Interviewer: How does this 86-residue minibinder sit on its target, a phosphoesterase from Actinomycetota?

Target sequence: MARVILVADTHIPKVGPALPGRLLEEFAGADLILHAGDLIEMSVMEELSALAPTRAVVGNMDLPEVRSLLPEKVVVEVEGKLIGLIHGWGPPMGIERRVLSRFSGVDVVVFGHTHKALVEERKGTMLVNPGTPNDRRFSDRLSYAVLTIEKGVMTPEIIWLD

Starting design: QAPSLLVPLFSRRARPGEAVRLSLRGGRVVARRVRVDPRFRSNNVLQPPGDPAEELGDVDLSPRVRRLLALRYRRWLRRYRRRRRQ

In silico complex, binder last:
């Protein structure tokens, strides 16, 4: 069994000085953390990677330092499943189709950008947007997601923080 | 003697070919900068006992990040010891 934390759109330090301590406590013990972009600075990556193995991609609001260190998309393998990670772009309408188009042969696509938590299946691929755990400027509710992978079964869950 | 754990170095000035080695000395988790293969890119590499990595010195990390690394090392060490007993 693998427990994968999915997080996005943290916007540190713009919306607060650091990730909330409660959030980090919930992430502790994860097998992998995936951040779908808009950190905004590398301090987020420093904290997450201190807690668990972490992969991240760059988002549109990320500072130049982050952009120079993080890729635009990645694919990781966990328990025989392929997880695509990308931030996303453009308006909310149609974003699921756009992010899906960037991957071939993956089991899951994890994305952000819209700050709206979502779990959806399209053409045999699971799509997950974990929402934002701390940016109330553009989201009614705060969230992250957990993907549990066990014996070939993937179980996504949106975790609401409020 | 407790084993070492190797984690990637993520700082405001990340440098390829460097990582952080976590170890237990006198009951405290100690972090040191070490040289690794610059092609190494995984956050989840475990180092076996008898660390081969060249030690480069102290790590410039915030107190908050140091506490998180210590927690990670202690969780990892408990799991490592449990597996060896089974």
């Amino acid at each position: 069994m693998a427990r994968v934390i999915l997080v996005a759109d943290t916007h540190i330090p713009k919306v607060g000085p650091a990730l909330p301590g409660r959030l980090l406590e919930e992430f502790a013990g994860a097998d992998l953390i995936l951040h779908a972009g808009d950190l905004i600075e590398m301090s987020v990556m420093e904290e997450l990677s201190a807690l668990a193995p972490t992969r991240a991609v760059v988002g549109n609001m990320d500072l130049p330092e982050v952009r120079s260190l993080l890729p635009e998309k990645v694919v990781v393998e966990v328990e025989g499943k392929l997880i695509g990670l990308i931030h996303g772009w453009g308006p909310p309408m149609g974003i699921e189709r756009r992010v899906l188009s960037r991957f071939s042969g993956v089991d899951v696509v994890v994305f952000g950008h819209t700050h709206k938590a979502l779990v959806e299946e399209r053409k045999g691929t699971m799509l997950v947007n974990p929402g934002t755990p701390n940016d109330r400027r553009f989201s009614d509710r705060l969230s992250y997601a957990v993907l549990t992978i066990e014996k070939g079964v993937m179980t996504p869950e949106i975790i609401w923080l409020d | 003697q407790a084993p070492s754990l190797l984690v990637p170095l993520f700082s405001r000035r990340a440098r390829p070919g460097e990582a952080v080695r976590l170890s237990l000395r006198g009951g405290r988790v100690v972090a040191r900068r070490v040289r690794v293969d610059p092609r190494f890119r995984s956050n989840n590499v475990l180092q076996p006992p008898g660390d081969p990595a060249e030690e480069l010195g102290d790590v410039d990390l915030s107190p908050r990040v140091r506490r998180l690394l210590a927690l990670r090392y202690r969780r990892w060490l408990r799991r490592y010891r449990r597996r060896r007993r089974q």

Designer: Its helix lays Val65, Leu68, Leu69 and Arg72 against the target's Glu46 to Ala52 stretch. Binder Arg64 and Arg79 form salt bridges with target Glu47 and Asp31, while a binder loop adds Phe10 and Arg12. All structures and binding effects here are computed, not measured.

Interviewer: What does L46S do?

Designer: Predicted binding is essentially unchanged, so the running best stays. Neither leucine nor serine at this binder strand position makes lasting contact with the target.

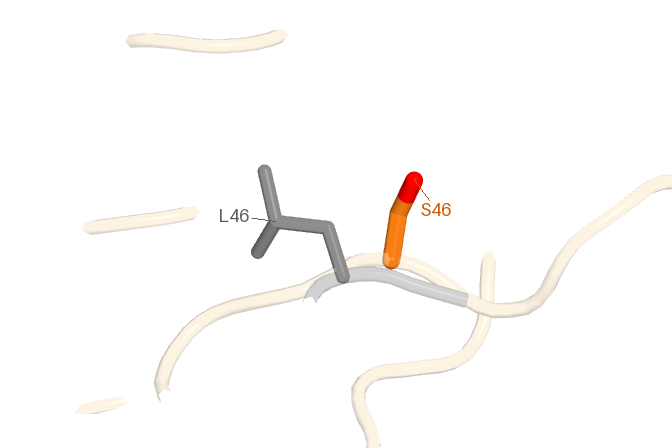
L46S, with no target residue near enough to draw; close-ups show old side chains in gray, new ones in orange and target residues in blue. In every panel, a dashed line is a polar contact in that particular model; the text counts only contacts that most of the models share.

Interviewer: And F10V, in the loop?

Designer: It is expected to enhance affinity and becomes the running best. Phenylalanine lay against target Met42, Met45 and Ser49; valine keeps only Ser49. However, the binder shifts, and its Arg75 and Arg79 gain hydrogen bonds to the target backbone at Glu25 and Gly29. The smaller side chain may let the helix settle better.

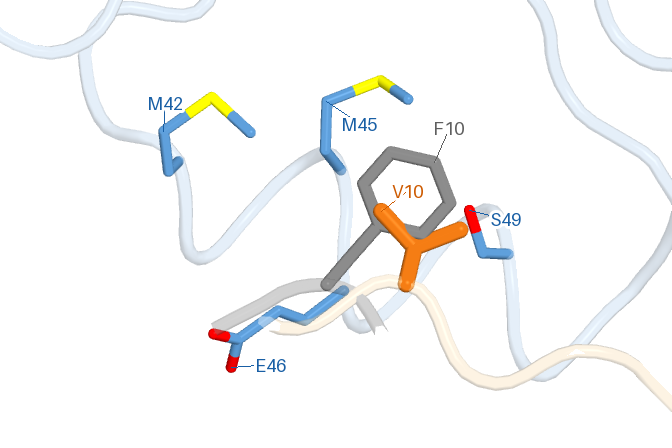
F10V beside target Met42, Met45, Glu46 and Ser49.

Interviewer: What about R72F/R75Q?

Designer: Predicted binding is far weaker, with no reliable placement on the target. Binder Arg72 and Arg75 hydrogen-bonded to the backbone of target Ser49 and Glu25, respectively. Phenylalanine's side chain cannot do that, and glutamine has less reach, but either edit could be responsible.

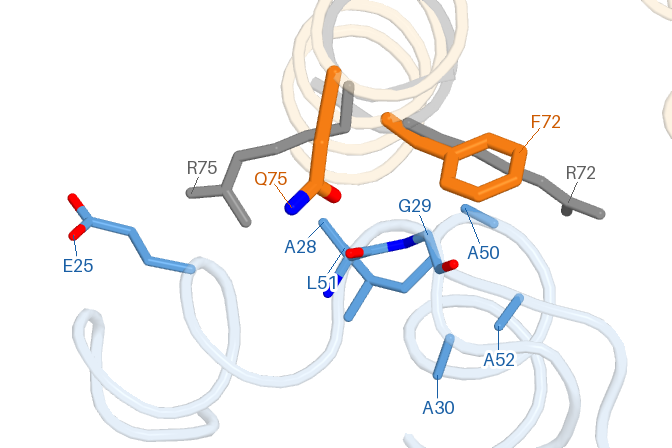
R72F/R75Q near target Glu25, Ala28, Ala50 and Ala52.

Interviewer: How does R64E/L71I fare?

Designer: It is expected to reduce affinity sharply, and the binding mode becomes uncertain. Glutamate would face target Glu47 with a like charge where arginine made a salt bridge. Isoleucine could also disturb the packing of binder Leu71 against target Glu25 and Ala28.

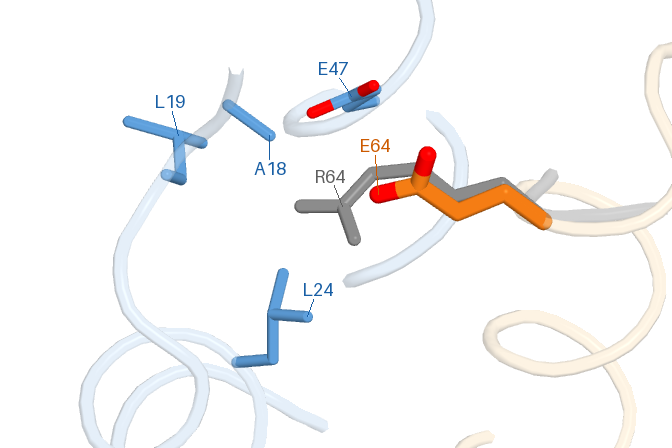
R64E near target Ala18, Leu19, Leu24 and Glu47.

Interviewer: And R12S/R64A?

Designer: Predicted binding is much weaker, without a dependable pose. The binder's Arg12 paired with target Glu65, and its Arg64 with Glu47. Neither serine nor alanine can form those salt bridges, a plausible cause, though their shares cannot be separated.

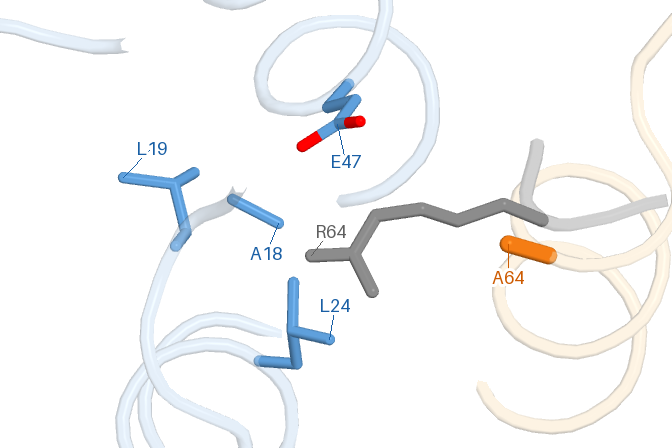
R64A near target Leu19 and Glu47.

Interviewer: What happens with L68F?

Designer: This edit is expected to reduce affinity greatly, leaving no convincing complex. Binder Leu68 nestled among target Leu24, Glu47, Ala50 and Leu51. A rigid aromatic ring is probably too bulky for that space.

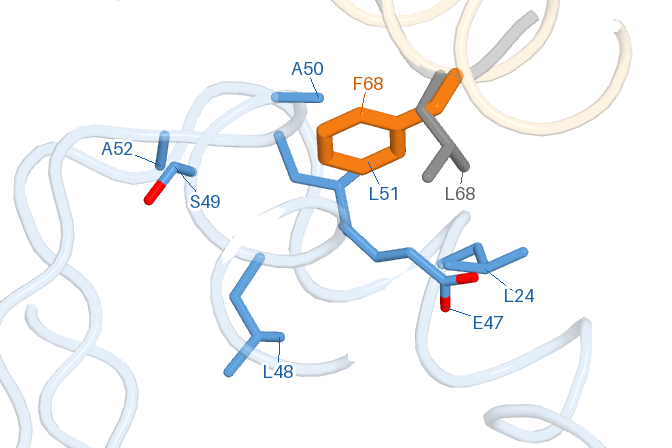
L68F among target Leu24, Glu47, Ala50 and Leu51.

Interviewer: What does R64K do?

Designer: Predicted binding holds about level, and the running best keeps arginine. Lysine retains the packing and salt bridge with target Glu47 but loses the hydrogen bond to the backbone of target Leu19. That suggests the charge matters more than the hydrogen bond.

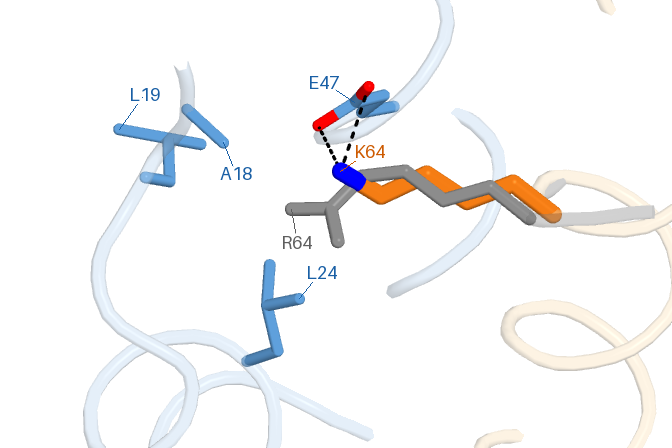
R64K near target Leu19 and Glu47.

Interviewer: How about L69A/L71I?

Designer: The mutant has far weaker predicted binding and no trustworthy pose. Binder Leu69 covered target Ala50, which alanine may not reach. Isoleucine branches close to the backbone and could fit target Glu25 and Ala28 less well than leucine. Neither edit is isolated.

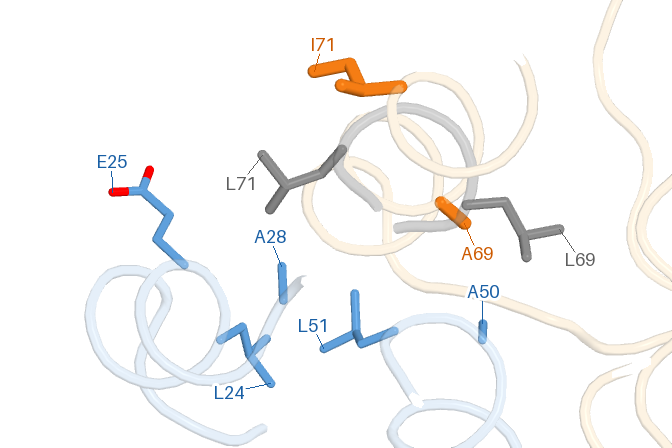
L69A/L71I near target Glu25, Ala28 and Ala50.

Interviewer: And R72P?

Designer: It is expected to reduce affinity severely, with the placement left unresolved. Arginine bonded to the backbone of target Ser49 and rested against Leu51 and Ala52. Proline cannot donate that hydrogen bond and probably distorts the binder's helix too.

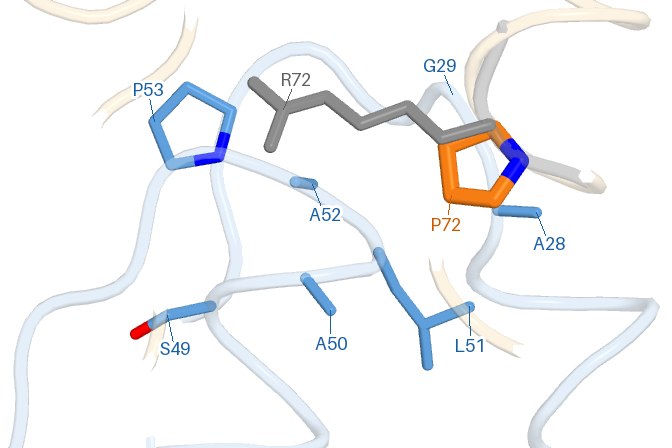
R72P near target Ser49, Leu51 and Ala52.

Interviewer: What comes of R12E/R64N?

Designer: Predicted binding is weaker. Both salt bridges disappear: binder Glu12 has no persistent partner, and binder Asn64 only grazes target Glu47. This again suggests that positive charge suits these acidic spots, though the contacts don't explain why the drop is smaller than with R12S/R64A.

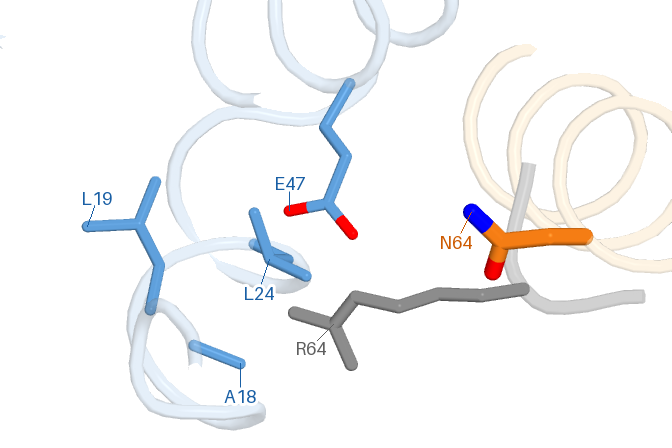
R64N near target Leu19 and Glu47.

Interviewer: What about L69W?

Designer: Much weaker binding is predicted, and the binder finds no well-defined position. Leucine sat against target Ala50, on the face of a helix. Tryptophan's large ring system may hold the two helices apart.

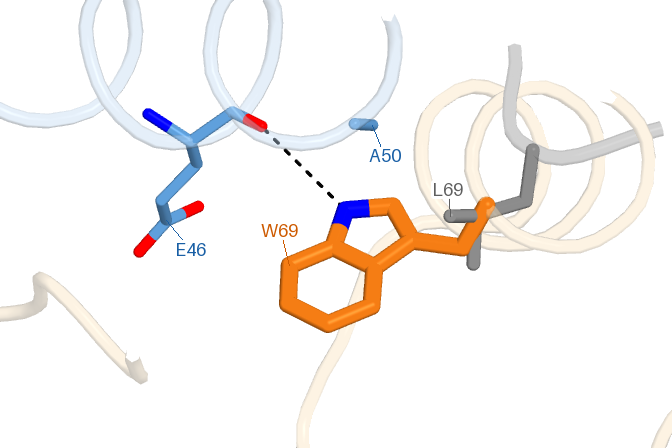
L69W near target Glu46 and Ala50.

Interviewer: And L69I?

Designer: It is expected to leave affinity about the same, so leucine stays. Isoleucine only brushes target Ala50, but it matches leucine in size and hydrophobicity, which appears to be enough.

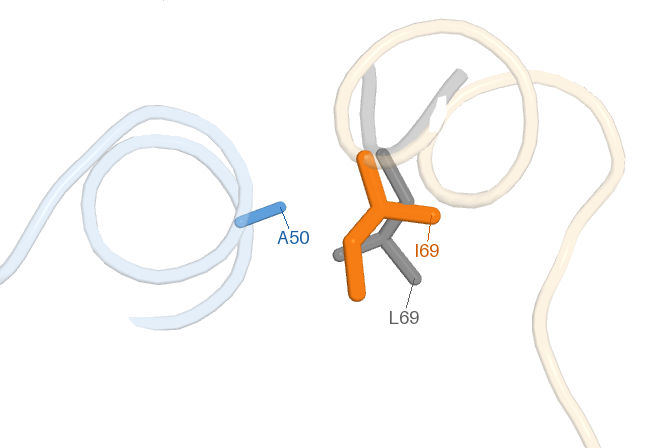
L69I beside target Ala50.

Interviewer: How does V10P/V65N do?

Designer: Predicted binding is far weaker, and no pose is credible. Binder Val10 leaned on target Ser49, while binder Val65 lightly touched Ala50. Proline could bend the loop unfavorably, or polar asparagine could suit the helix contact poorly.

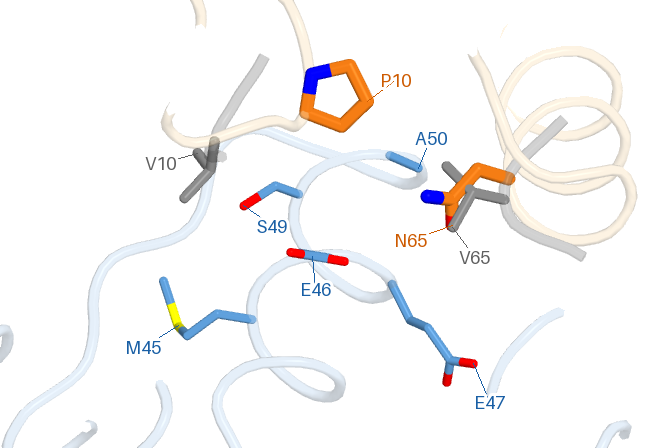
V10P/V65N near target Met45, Glu46, Ser49 and Ala50.

Interviewer: What does L68V/R75H do?

Designer: The pair is expected to reduce affinity steeply, and the docking becomes uncertain. Valine changes the shape presented to target Leu24 and Leu51 and favors helices less than leucine. Histidine may fall short of the target's Glu25 backbone, which arginine reached. Either could account for the loss.

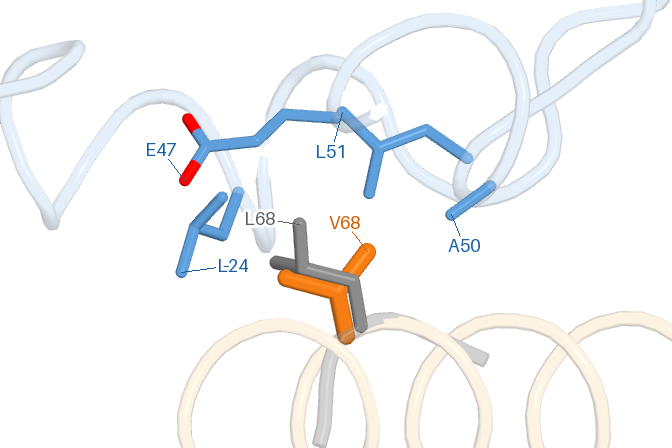
L68V among target Leu24, Glu47, Ala50 and Leu51.

Interviewer: And A14L/R72Q?

Designer: Predicted binding is much stronger, making this the running best. Binder Gln72 hydrogen-bonds to the backbone of target Ala50 instead of Ser49 and packs against Ala50 and Leu51. In the binder's loop, Leu9 now meets target Ser49 and Ala50, and Val10 reaches Met45. The shorter, neutral glutamine may allow a closer fit. Position 14 makes no lasting target contact before or after, but leucine could reshape the loop, so the credit belongs to the pair.

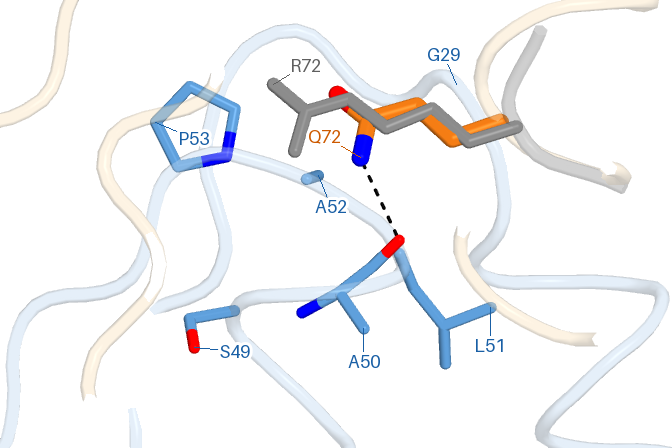
R72Q near target Ser49, Ala50, Leu51 and Ala52.

Interviewer: What about E18I/L68A?

Designer: It is expected to reduce affinity. Binder Ala68 keeps target Ala50 and Leu51 but loses Leu24 and Glu47, and binder Gln72 stops packing against Ala50. Position 18, on a binder strand, has no stable target contact with either side chain, so any effect there is probably indirect.

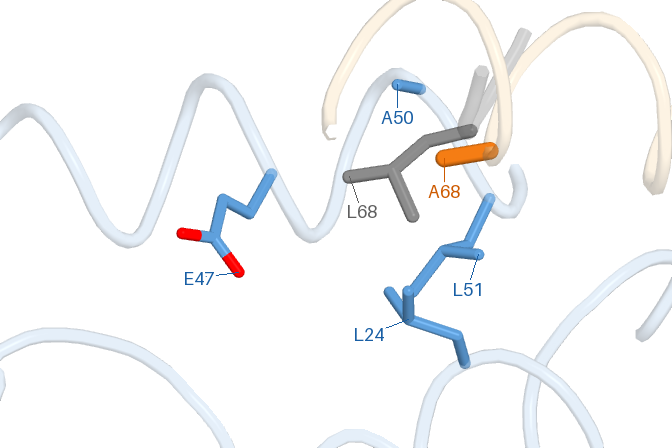
L68A, from E18I/L68A, near target Leu24, Glu47, Ala50 and Leu51.

Interviewer: And S42A/L68A?

Designer: Predicted binding barely moves, and the running best stands. The same contacts are lost at binder positions 68 and 72. The binder's loop residue Ser42 only skimmed target Pro53 and Arg55, and alanine gives up that marginal touch.

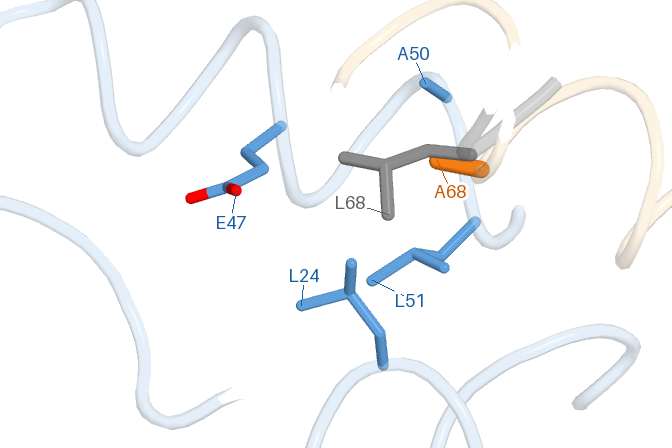
L68A, from S42A/L68A, near target Leu24, Glu47, Ala50 and Leu51.

Interviewer: What does L68A do alone?

Designer: It is expected to leave affinity roughly unchanged, so Leu68 is kept. The same packing is lost, but binder Leu71 now reaches target Leu24 and binder Arg64 reaches Ala18, perhaps compensating. That points to E18I in the earlier decline, although contacts don't explain how.

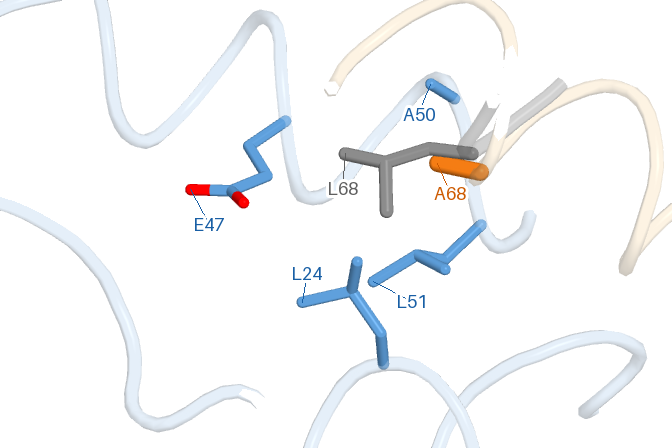
L68A near target Leu24, Glu47, Ala50 and Leu51.

Interviewer: Which design is best overall?

Designer: The one carrying F10V/A14L/R72Q. Its predicted binding is far stronger than the starting design's, and its interface is modelled with confidence.

Final design: QAPSLLVPLVSRRLRPGEAVRLSLRGGRVVARRVRVDPRFRSNNVLQPPGDPAEELGDVDLSPRVRRLLALQYRRWLRRYRRRRRQ

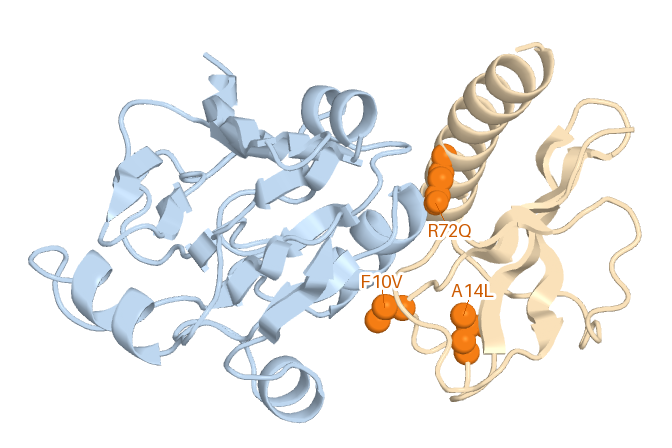
The final complex, with the target in pale blue, the binder in pale orange and side chains that differ from the start as orange spheres.

Interviewer: What does this target want from a binder?

Designer: The predictions favor a helix fitted closely around target Ala50 and Leu51, with modest aliphatic side chains. That means leucine at binder position 68, where alanine is tolerated in the final design, and leucine or isoleucine at 69. Glutamine at 72, introduced alongside Leu14, bonds to the target backbone. In the loop, valine is preferred to phenylalanine at 10, working with Leu9 against target Ser49.

Around that center, they favor positive charges facing the target's acids: arginine or lysine at binder position 64 for Glu47, and Arg12, Arg75 and Arg79 for Glu65, Glu25 and Asp31. Binder Val65 and Leu71 add packing. Of these, only position 64 was varied alone, and 79 was never varied, so the individual contributions are less certain.

The predictions argue against phenylalanine at 68, tryptophan at 69, proline at 72, and removing the positive charges at 12 and 64 together.